Designing a minibinder against a Stenotrophomonas Imm33 domain protein

How does a small helical protein cover a surface that is both oily and charged? That was the problem posed by our target, an immunity protein Imm33 domain-containing protein from Stenotrophomonas. Its site combined aromatic and aliphatic side chains on strands with loops carrying acidic and basic groups, which are costly to take out of water without a partner.

The target had this sequence: MAQQAEVCKRYGAEIDMPEAESKLGLTPSAACGVLPIHGLRHLPRGDASGWYVWSGDYSEDPDFFEPLHVNHALSSAMVFARYLALPPGWRFLIGADGYEDVWYDASLLATE

The starting binder, 64 residues long, had this one: MTAEEVYEELRRVVESGEKITERLYREFLRQANKMPDERYWKGMPAIVKYAEERAREARRARAR

Co-folded model of the target and the binder:
Amino acid sequence: MAQQAEVCKRYGAEIDMPEAESKLGLTPSAACGVLPIHGLRHLPRGDASGWYVWSGDYSEDPDFFEPLHVNHALSSAMVFARYLALPPGWRFLIGADGYEDVWYDASLLATE
Amino acid sequence: MTAEEVYEELRRVVESGEKITERLYREFLRQANKMPDERYWKGMPAIVKYAEERAREARRARAR
């Protein structure tokens, strides 16, 4: 939790931690820490936290994302876990040597 | 469009190799709560791809 709050404070975002039992969409490569790791958050839906996290080549394959409970990503200390309290509409890119890019993208909310 | 119609249109567009429109992107997200979980999760890779490509285009336009 401290890491999540620190990220939100750094970028001026509200803290919006997803429910522990909610799910994120995740590729195996990102789960294993293969860089660069991309993430973005749409509005929550049912048990979906809205988070989608991947690395490597992107595919539209319907099975590209595997659902994983947020609590599992936290307990496994996955490298992207510190970003998960960013609210819907936020995105991140994590690269080598501490590279970090975090920004807001209102189009993720489909509110226009 | 119904949630079923939106999902079927998304699947058709992706399978044909056509680009998803902004309208379809918004409609899928607006209808997401009405979809069965399986369809929601299976449609999201295409939705997320659109969002990533949109952000890349916006960054290039502003960087110029």
């Amino acid at each position: 939790m401290a890491q999540q709050a620190e990220v939100c404070k750094r970028y001026g975002a509200e803290i919006d931690m997803p429910e522990a039992e909610s799910k994120l969409g995740l590729t195996p490569s990102a789960a294993c820490g293969v860089l660069p790791i991309h993430g973005l958050r749409h509005l929550p839906r049912g048990d979906a936290s809205g988070w989608y996290v991947w690395s490597g080549d992107y595919s539209e394959d319907p099975d590209f994302f595997e659902p994983l409970h947020v609590n599992h990503a936290l307990s496994s200390a996955m490298v992207f876990a510190r970003y998960l309290a960013l609210p819907p509409g936020w995105r991140f890119l994590i690269g080598a040597d501490g590279y970090e890019d975090v920004w807001y993208d209102a189009s993720l909310l489909a509110t226009e | 469009m119904t949630a079923e119609e939106v999902y079927e249109e998304l699947r058709r567009v992706v399978e044909s190799g056509e680009k998803i429109t902004e309208r379809l992107y918004r409609e899928f997200l607006r209808q997401a709560n009405k979809m069965p979980d399986e369809r929601y999760w299976k449609g999201m890779p295409a939705i997320v791809k659109y969002a990533e490509e949109r952000a890349r285009e916006a960054r290039r336009a502003r960087a110029r």

Every structure and every effect on binding here came from computation, not experiment. A script chose the replacements, and each mutant was built from and compared with the best design so far, which I will call the baseline.

1. We began with Y40N+R54E. Binder Y40, in helix 3, lay against target R45, A48 and Y52 and hydrogen-bonded to that tyrosine, while binder R54, in a loop, only grazed target S107. The modelled interface deteriorated sharply, and no reliable bound arrangement emerged. Losing the ring was a plausible cause, although the charge reversal could have contributed.

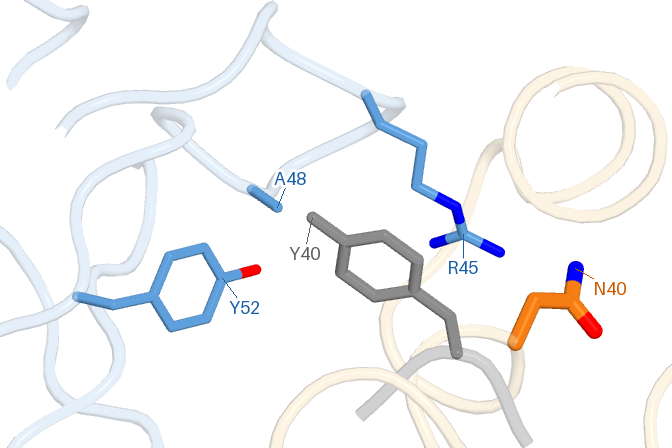
Y40N is overlaid on the baseline pose beside target R45, A48 and Y52, with the old side chain gray, the new one orange and target residues blue. These views use one predicted model apiece and draw its polar contacts as dashes; the discussion ignores those that don't recur across predictions.

2. K42R changed a helix 3 lysine that rested on target P62 and formed a salt bridge with target D63. It was predicted to be harmless, and the baseline stayed. The arginine kept the proline contact without the bridge, and binder W41 lost touch with target G25, suggesting that neither lost interaction was decisive.

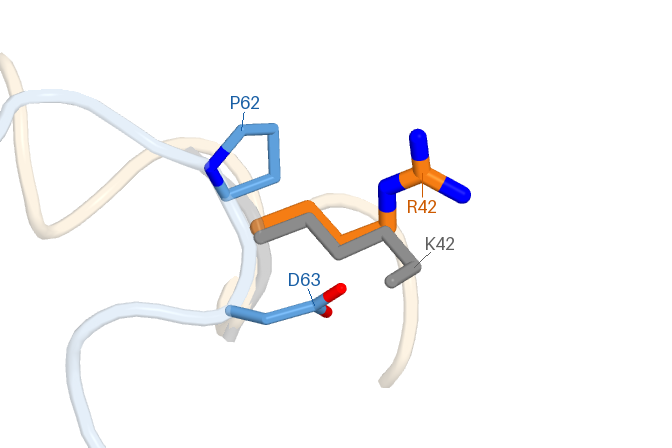
K42R is shown with target P62 and D63.

3. L10V shortened a helix 1 residue with no lasting target contact. The mutant performed like the baseline in silico and was set aside. Valine also stayed off the target. Elsewhere, binder R54 settled against target S107, while binder R26 and R59 released target A110 and D101, respectively, with little apparent net effect.

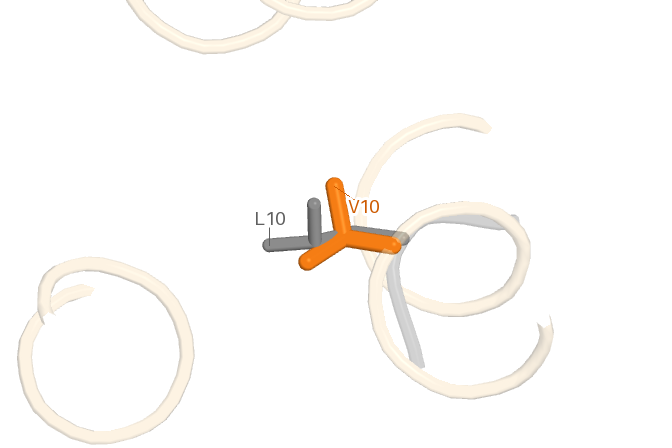
L10V is shown with no target residue near enough to draw.

4. Next came A32L+P36S. Binder A32, in helix 2, hydrogen-bonded through its backbone to target R45, which the binder's loop residue P36 merely brushed. The modelled interface held level, and the pair was not kept. Leucine added packing on that arginine, serine remained marginal, and binder Y25 stopped packing on target S107. The backbone bond survived, presumably because it needed no particular side chain.

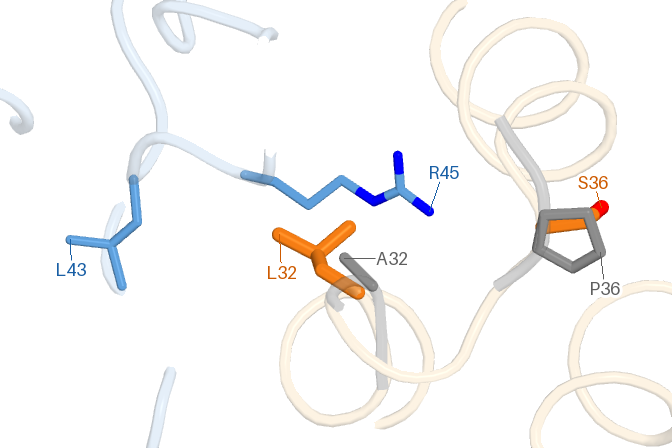
A32L+P36S is shown with target L43 and R45.

5. Y25S+Y40L replaced two tyrosines. Binder Y25, in helix 2, leaned on target H42 and S107 and hydrogen-bonded to the serine's backbone, while binder Y40 engaged target R45, A48 and Y52. This was predicted to be very harmful, and the binder could not be placed with confidence. Probably at least one tyrosine mattered, but their effects could not be separated.

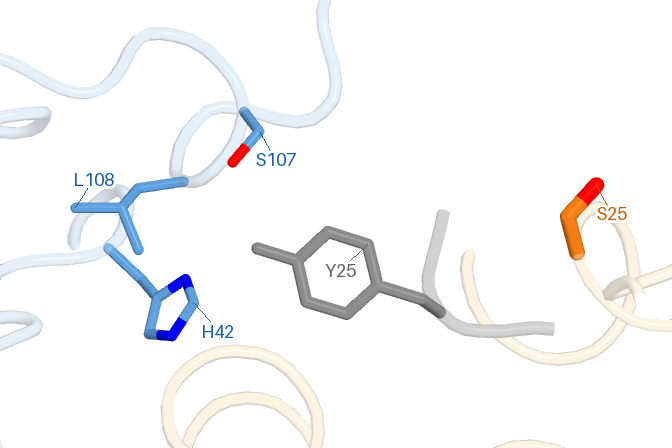
Y25S is overlaid on the baseline pose beside target H42, S107 and L108.

6. A46I+K49D altered helix 3, where A46 skimmed target E60, and binder K49 lay along target Y58 and E60, forming a salt bridge with the latter. The pair was predicted to be harmless but was not adopted. Isoleucine packed on target E60, and aspartate brought a like charge near it while making a backbone hydrogen bond to target Y58. Gains and penalties may have cancelled.

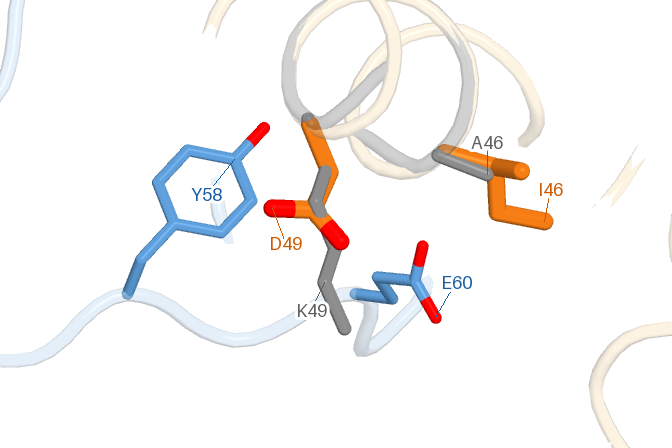
A46I+K49D is shown with target Y58 and E60.

7. E27A+E52D changed two binder glutamates: E27, in helix 2, had no steady partner on the target, and E52, in helix 3, rested on target W54. The mutant outperformed the baseline in silico and replaced it. Aspartate kept the tryptophan contact and formed a salt bridge with target R91, which lost its bond to the backbone of binder A51. Binder R54 also gained a hydrogen bond to target S107. The shorter acid may have fitted better, though neither replacement was tested alone.

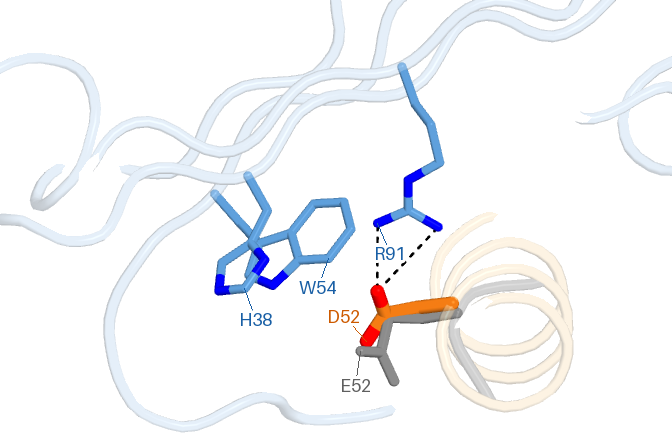
E52D is shown with target H38, W54 and R91.

8. Then came P45D+A55R. Binder P45, in helix 3, nestled among target E60, D61, P62, F64 and F65, with a backbone hydrogen bond to target Y58. The binder's loop residue A55 lightly touched target R91, W103 and D105. The modelled interface deteriorated. Aspartate scarcely reached the target loop, and binder K42 lost its hold there too, while the new arginine packed on target W103 and the like-charged R91. Either charge could have been unwelcome, especially an acid facing an acidic, aromatic loop.

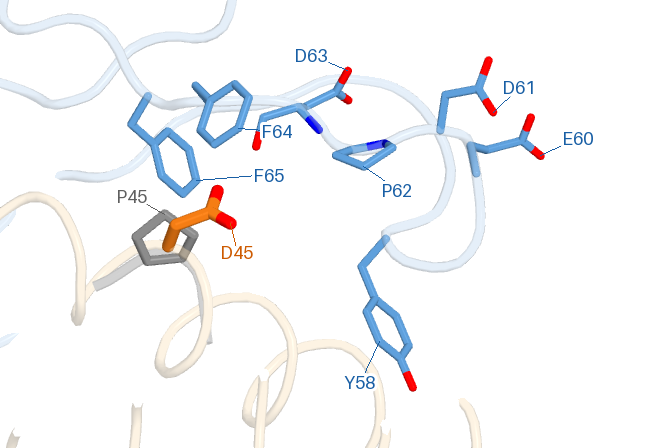
P45D is shown with target Y58 and E60 through F65.

9. In L29P+D37M, the helix 2 leucine had contacted target H42, and the helix 3 aspartate had formed a salt bridge with target R45, close to target D47. The mutant underperformed badly in silico, leaving no trustworthy pose. Proline may have disrupted the helix, and methionine could not supply the charge, so either was a possible cause.

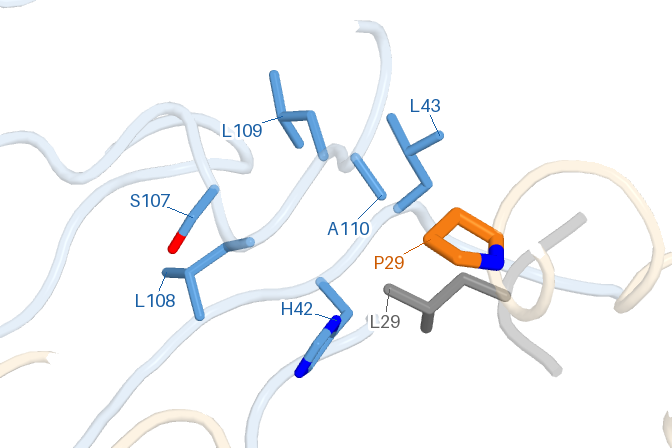
L29P is shown with target H42, L43 and S107 through A110.

10. A55P returned to the binder loop alanine that grazed target R91, W103 and D105. It was predicted to be helpful and entered the baseline. Proline itself made no persistent contact, but binder A51 regained its backbone bond to target R91, and binder R56 packed on target W103. Because proline restricts the backbone, it may have steadied the loop and positioned its neighbours.

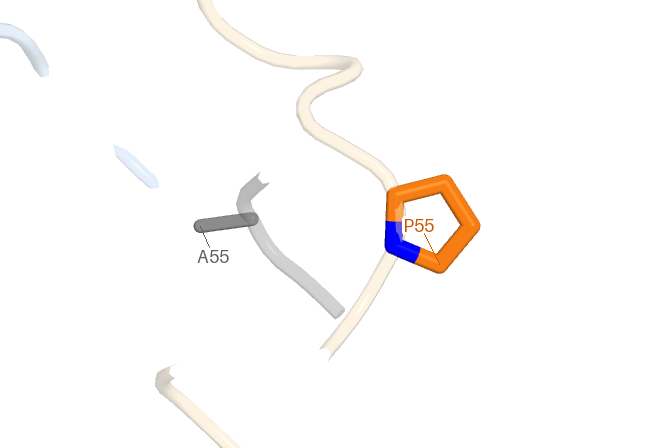
A55P is shown with the old binder overlaid on the new pose and no target residue near enough to draw.

11. I47V trimmed a helix 3 residue that just reached target H42. The modelled interface neither improved nor deteriorated, so isoleucine stayed. Valine was equally peripheral, which probably explained the tolerance, although binder R59 lost its packing on target W103.

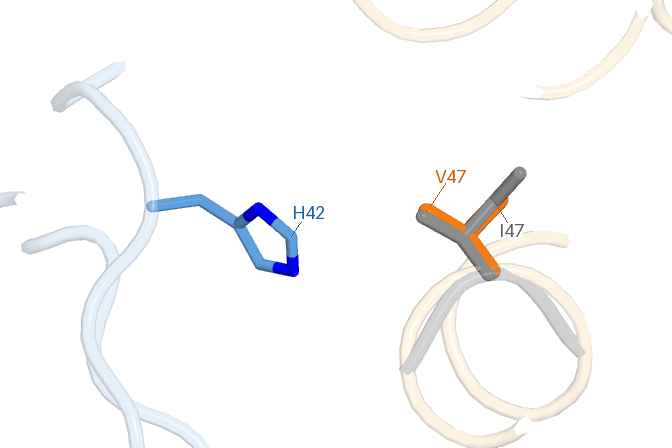
I47V is shown with target H42.

12. N33P+R54K followed. Binder N33, in helix 2, skirted target P44, R45 and G46, while binder R54 packed against and hydrogen-bonded to target S107. The modelled interface improved, and both replacements were carried forward. Proline only brushed target R45, and lysine kept the packing without the hydrogen bond. These contacts did not explain the gain.

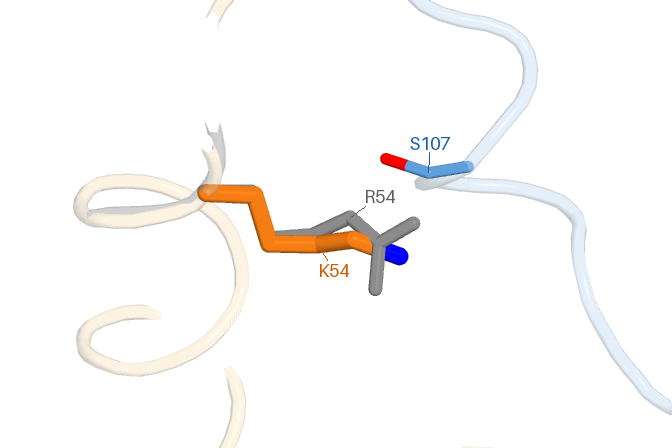
R54K is shown with target S107.

13. K42R was tried on this newer baseline, whose lysine still met target P62 and D63. It made no appreciable difference in silico and was left behind. This time arginine preserved both the packing and the salt bridge, and binder R26 gained packing on target E112. The two positive side chains seemed interchangeable here.

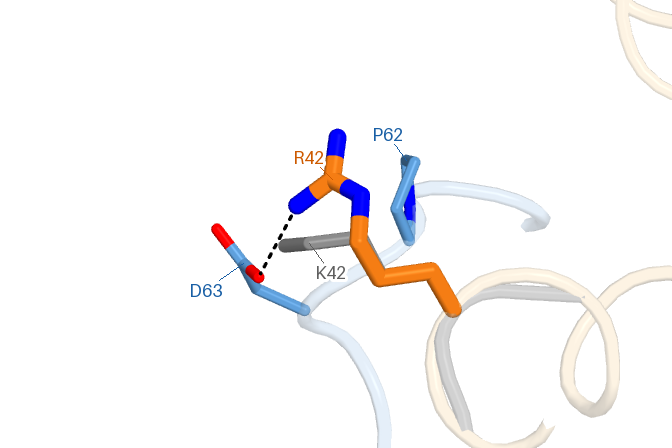
K42R appears beside target P62 and D63.

14. V13A+K42R+I47V combined a helix 1 valine lacking steady target contact, the lysine beside target P62 and D63, and the isoleucine near target H42. The trio was predicted to be harmless, leaving the baseline in place. All three positions behaved as before, as one might expect of mild changes, though binder Y40 stopped packing on target Y52.

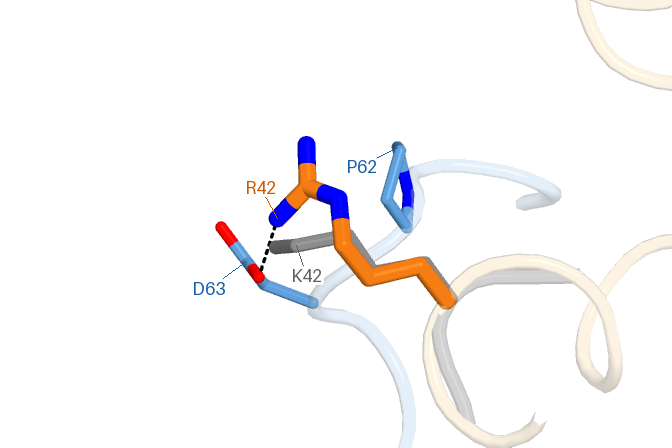
K42R in the triple mutant is shown with target P62 and D63.

15. K42R+I47V changed the same lysine by target P62 and D63 and isoleucine by target H42, leaving helix 1 alone. The mutant matched the baseline in silico and was not retained. Both positions kept their contacts, and binder R26 again picked up packing on target E112. The comparison suggested that V13A had mattered little.

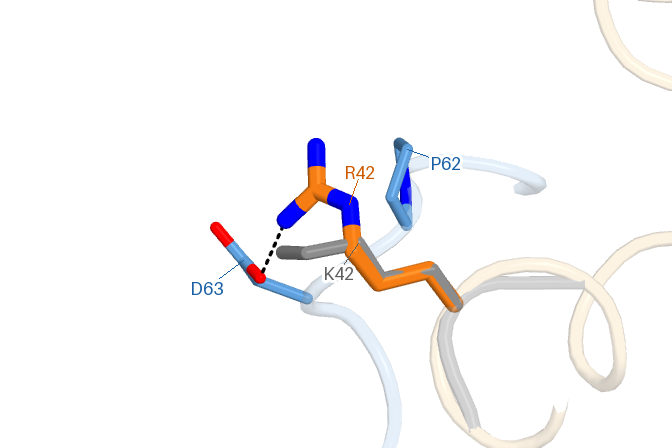
K42R in the double mutant is shown with target P62 and D63.

16. In L10V+R11E+D52S, helix 1 residue L10 had no regular target contact, its neighbour R11 grazed target P62, and binder D52 lay on target W54 while pairing with target R91. The combination was predicted to be helpful and became the baseline. Neither new helix 1 residue held onto the target. Serine kept the tryptophan contact and exchanged the salt bridge for a backbone hydrogen bond, while binder R26 and A46 gained packing on target E112 and E60, respectively. The bridge therefore seemed dispensable. L10V had been neutral earlier, but no single replacement could be credited.

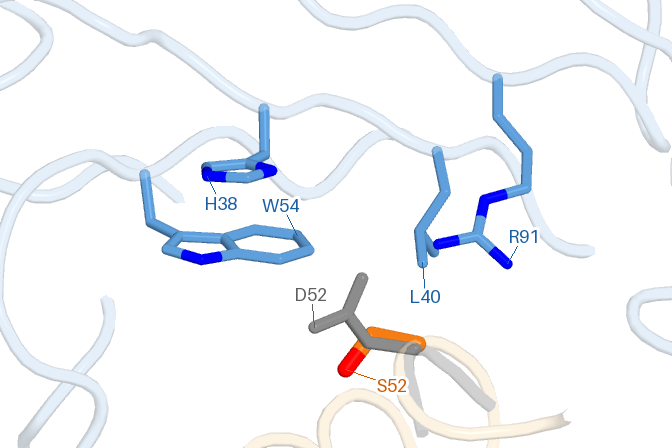
D52S is shown with target H38, L40, W54 and R91.

17. Y40L+A46Y+V48K fell entirely within helix 3. Binder Y40 contacted target R45, A48 and Y52, binder A46 touched target E60, and binder V48 sat among target L40, Y52, W54, Y58 and F65. The modelled interface deteriorated severely, with no dependable placement of the binder. Burying lysine in that hydrophobic patch was a likely penalty, but losing one tyrosine or crowding in another could also have hurt.

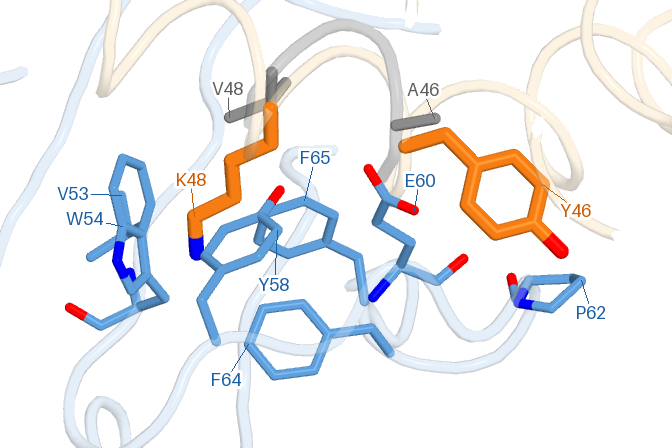
A46Y+V48K is overlaid on the baseline pose beside target residues including W54, Y58, E60 and F65.

18. Next was Y25F+R26T+S52D. In helix 2, binder Y25 packed on target H42 and S107, and binder R26 on target A110, T111 and E112, each also hydrogen-bonding to the target's backbone. Binder S52 met target W54 and R91. The mutant underperformed by a wide margin in silico. Phenylalanine retained only target S107, threonine only target A110, and aspartate only target W54. Nearby contacts shifted, with target H42 exchanging binder M44 for binder Y40. Since earlier baselines had accommodated D52, the lost helix 2 interactions were the likelier cause, though they were not isolated.

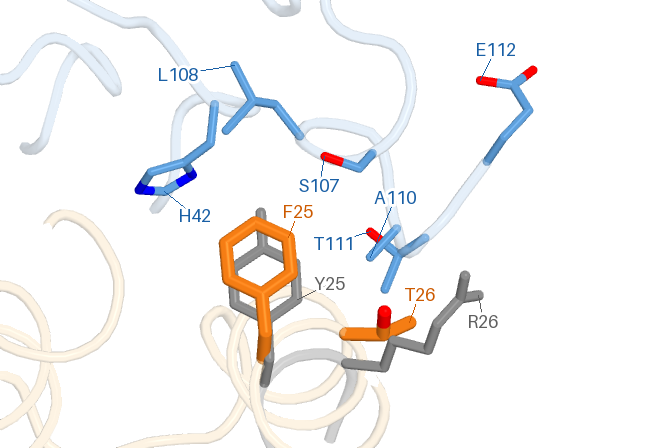
Y25F+R26T is shown with target H42, S107, L108, A110, T111 and E112.

The best design overall was mutant 16, carrying L10V+R11E+E27A+N33P+E52S+R54K+A55P relative to the start. It far outperformed the starting binder in silico, and its interface was predicted with confidence.

Its sequence was: MTAEEVYEEVERVVESGEKITERLYRAFLRQAPKMPDERYWKGMPAIVKYASEKPREARRARAR

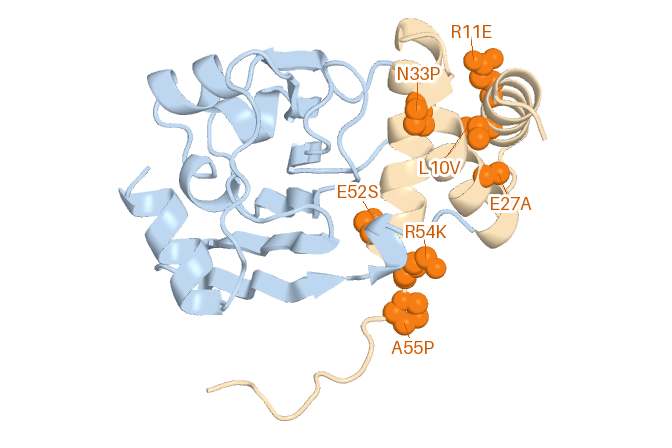
The final complex is shown with the target pale blue, the binder pale orange and side chains that differ from the start as orange spheres.

So what did this target want? The predictions favored a hydrophobic face on binder helix 3: V48 in the aromatic patch around target W54, P45 against the loop bearing target F64 and F65, and Y40 offering a ring to target R45 and a hydrogen bond to target Y52. Binder W41 and M44 also packed on that tyrosine, although neither was varied. On helix 2, the favored designs kept Y25 and R26, side chains able both to pack and to hydrogen-bond to the backbone near the target's C terminus.

Around that core, the predictions favored a small polar residue at binder position 52, with the caveat that it never changed alone, and proline at position 55, the only gain traced to a single replacement. They accepted lysine or arginine at binder position 42 and isoleucine or valine at 47. The warnings all came from combined replacements, but they argued against putting charges at binder positions 45 and 48, stripping away Y25, R26 or Y40, and introducing proline at 29 while giving up the D37 salt bridge to target R45.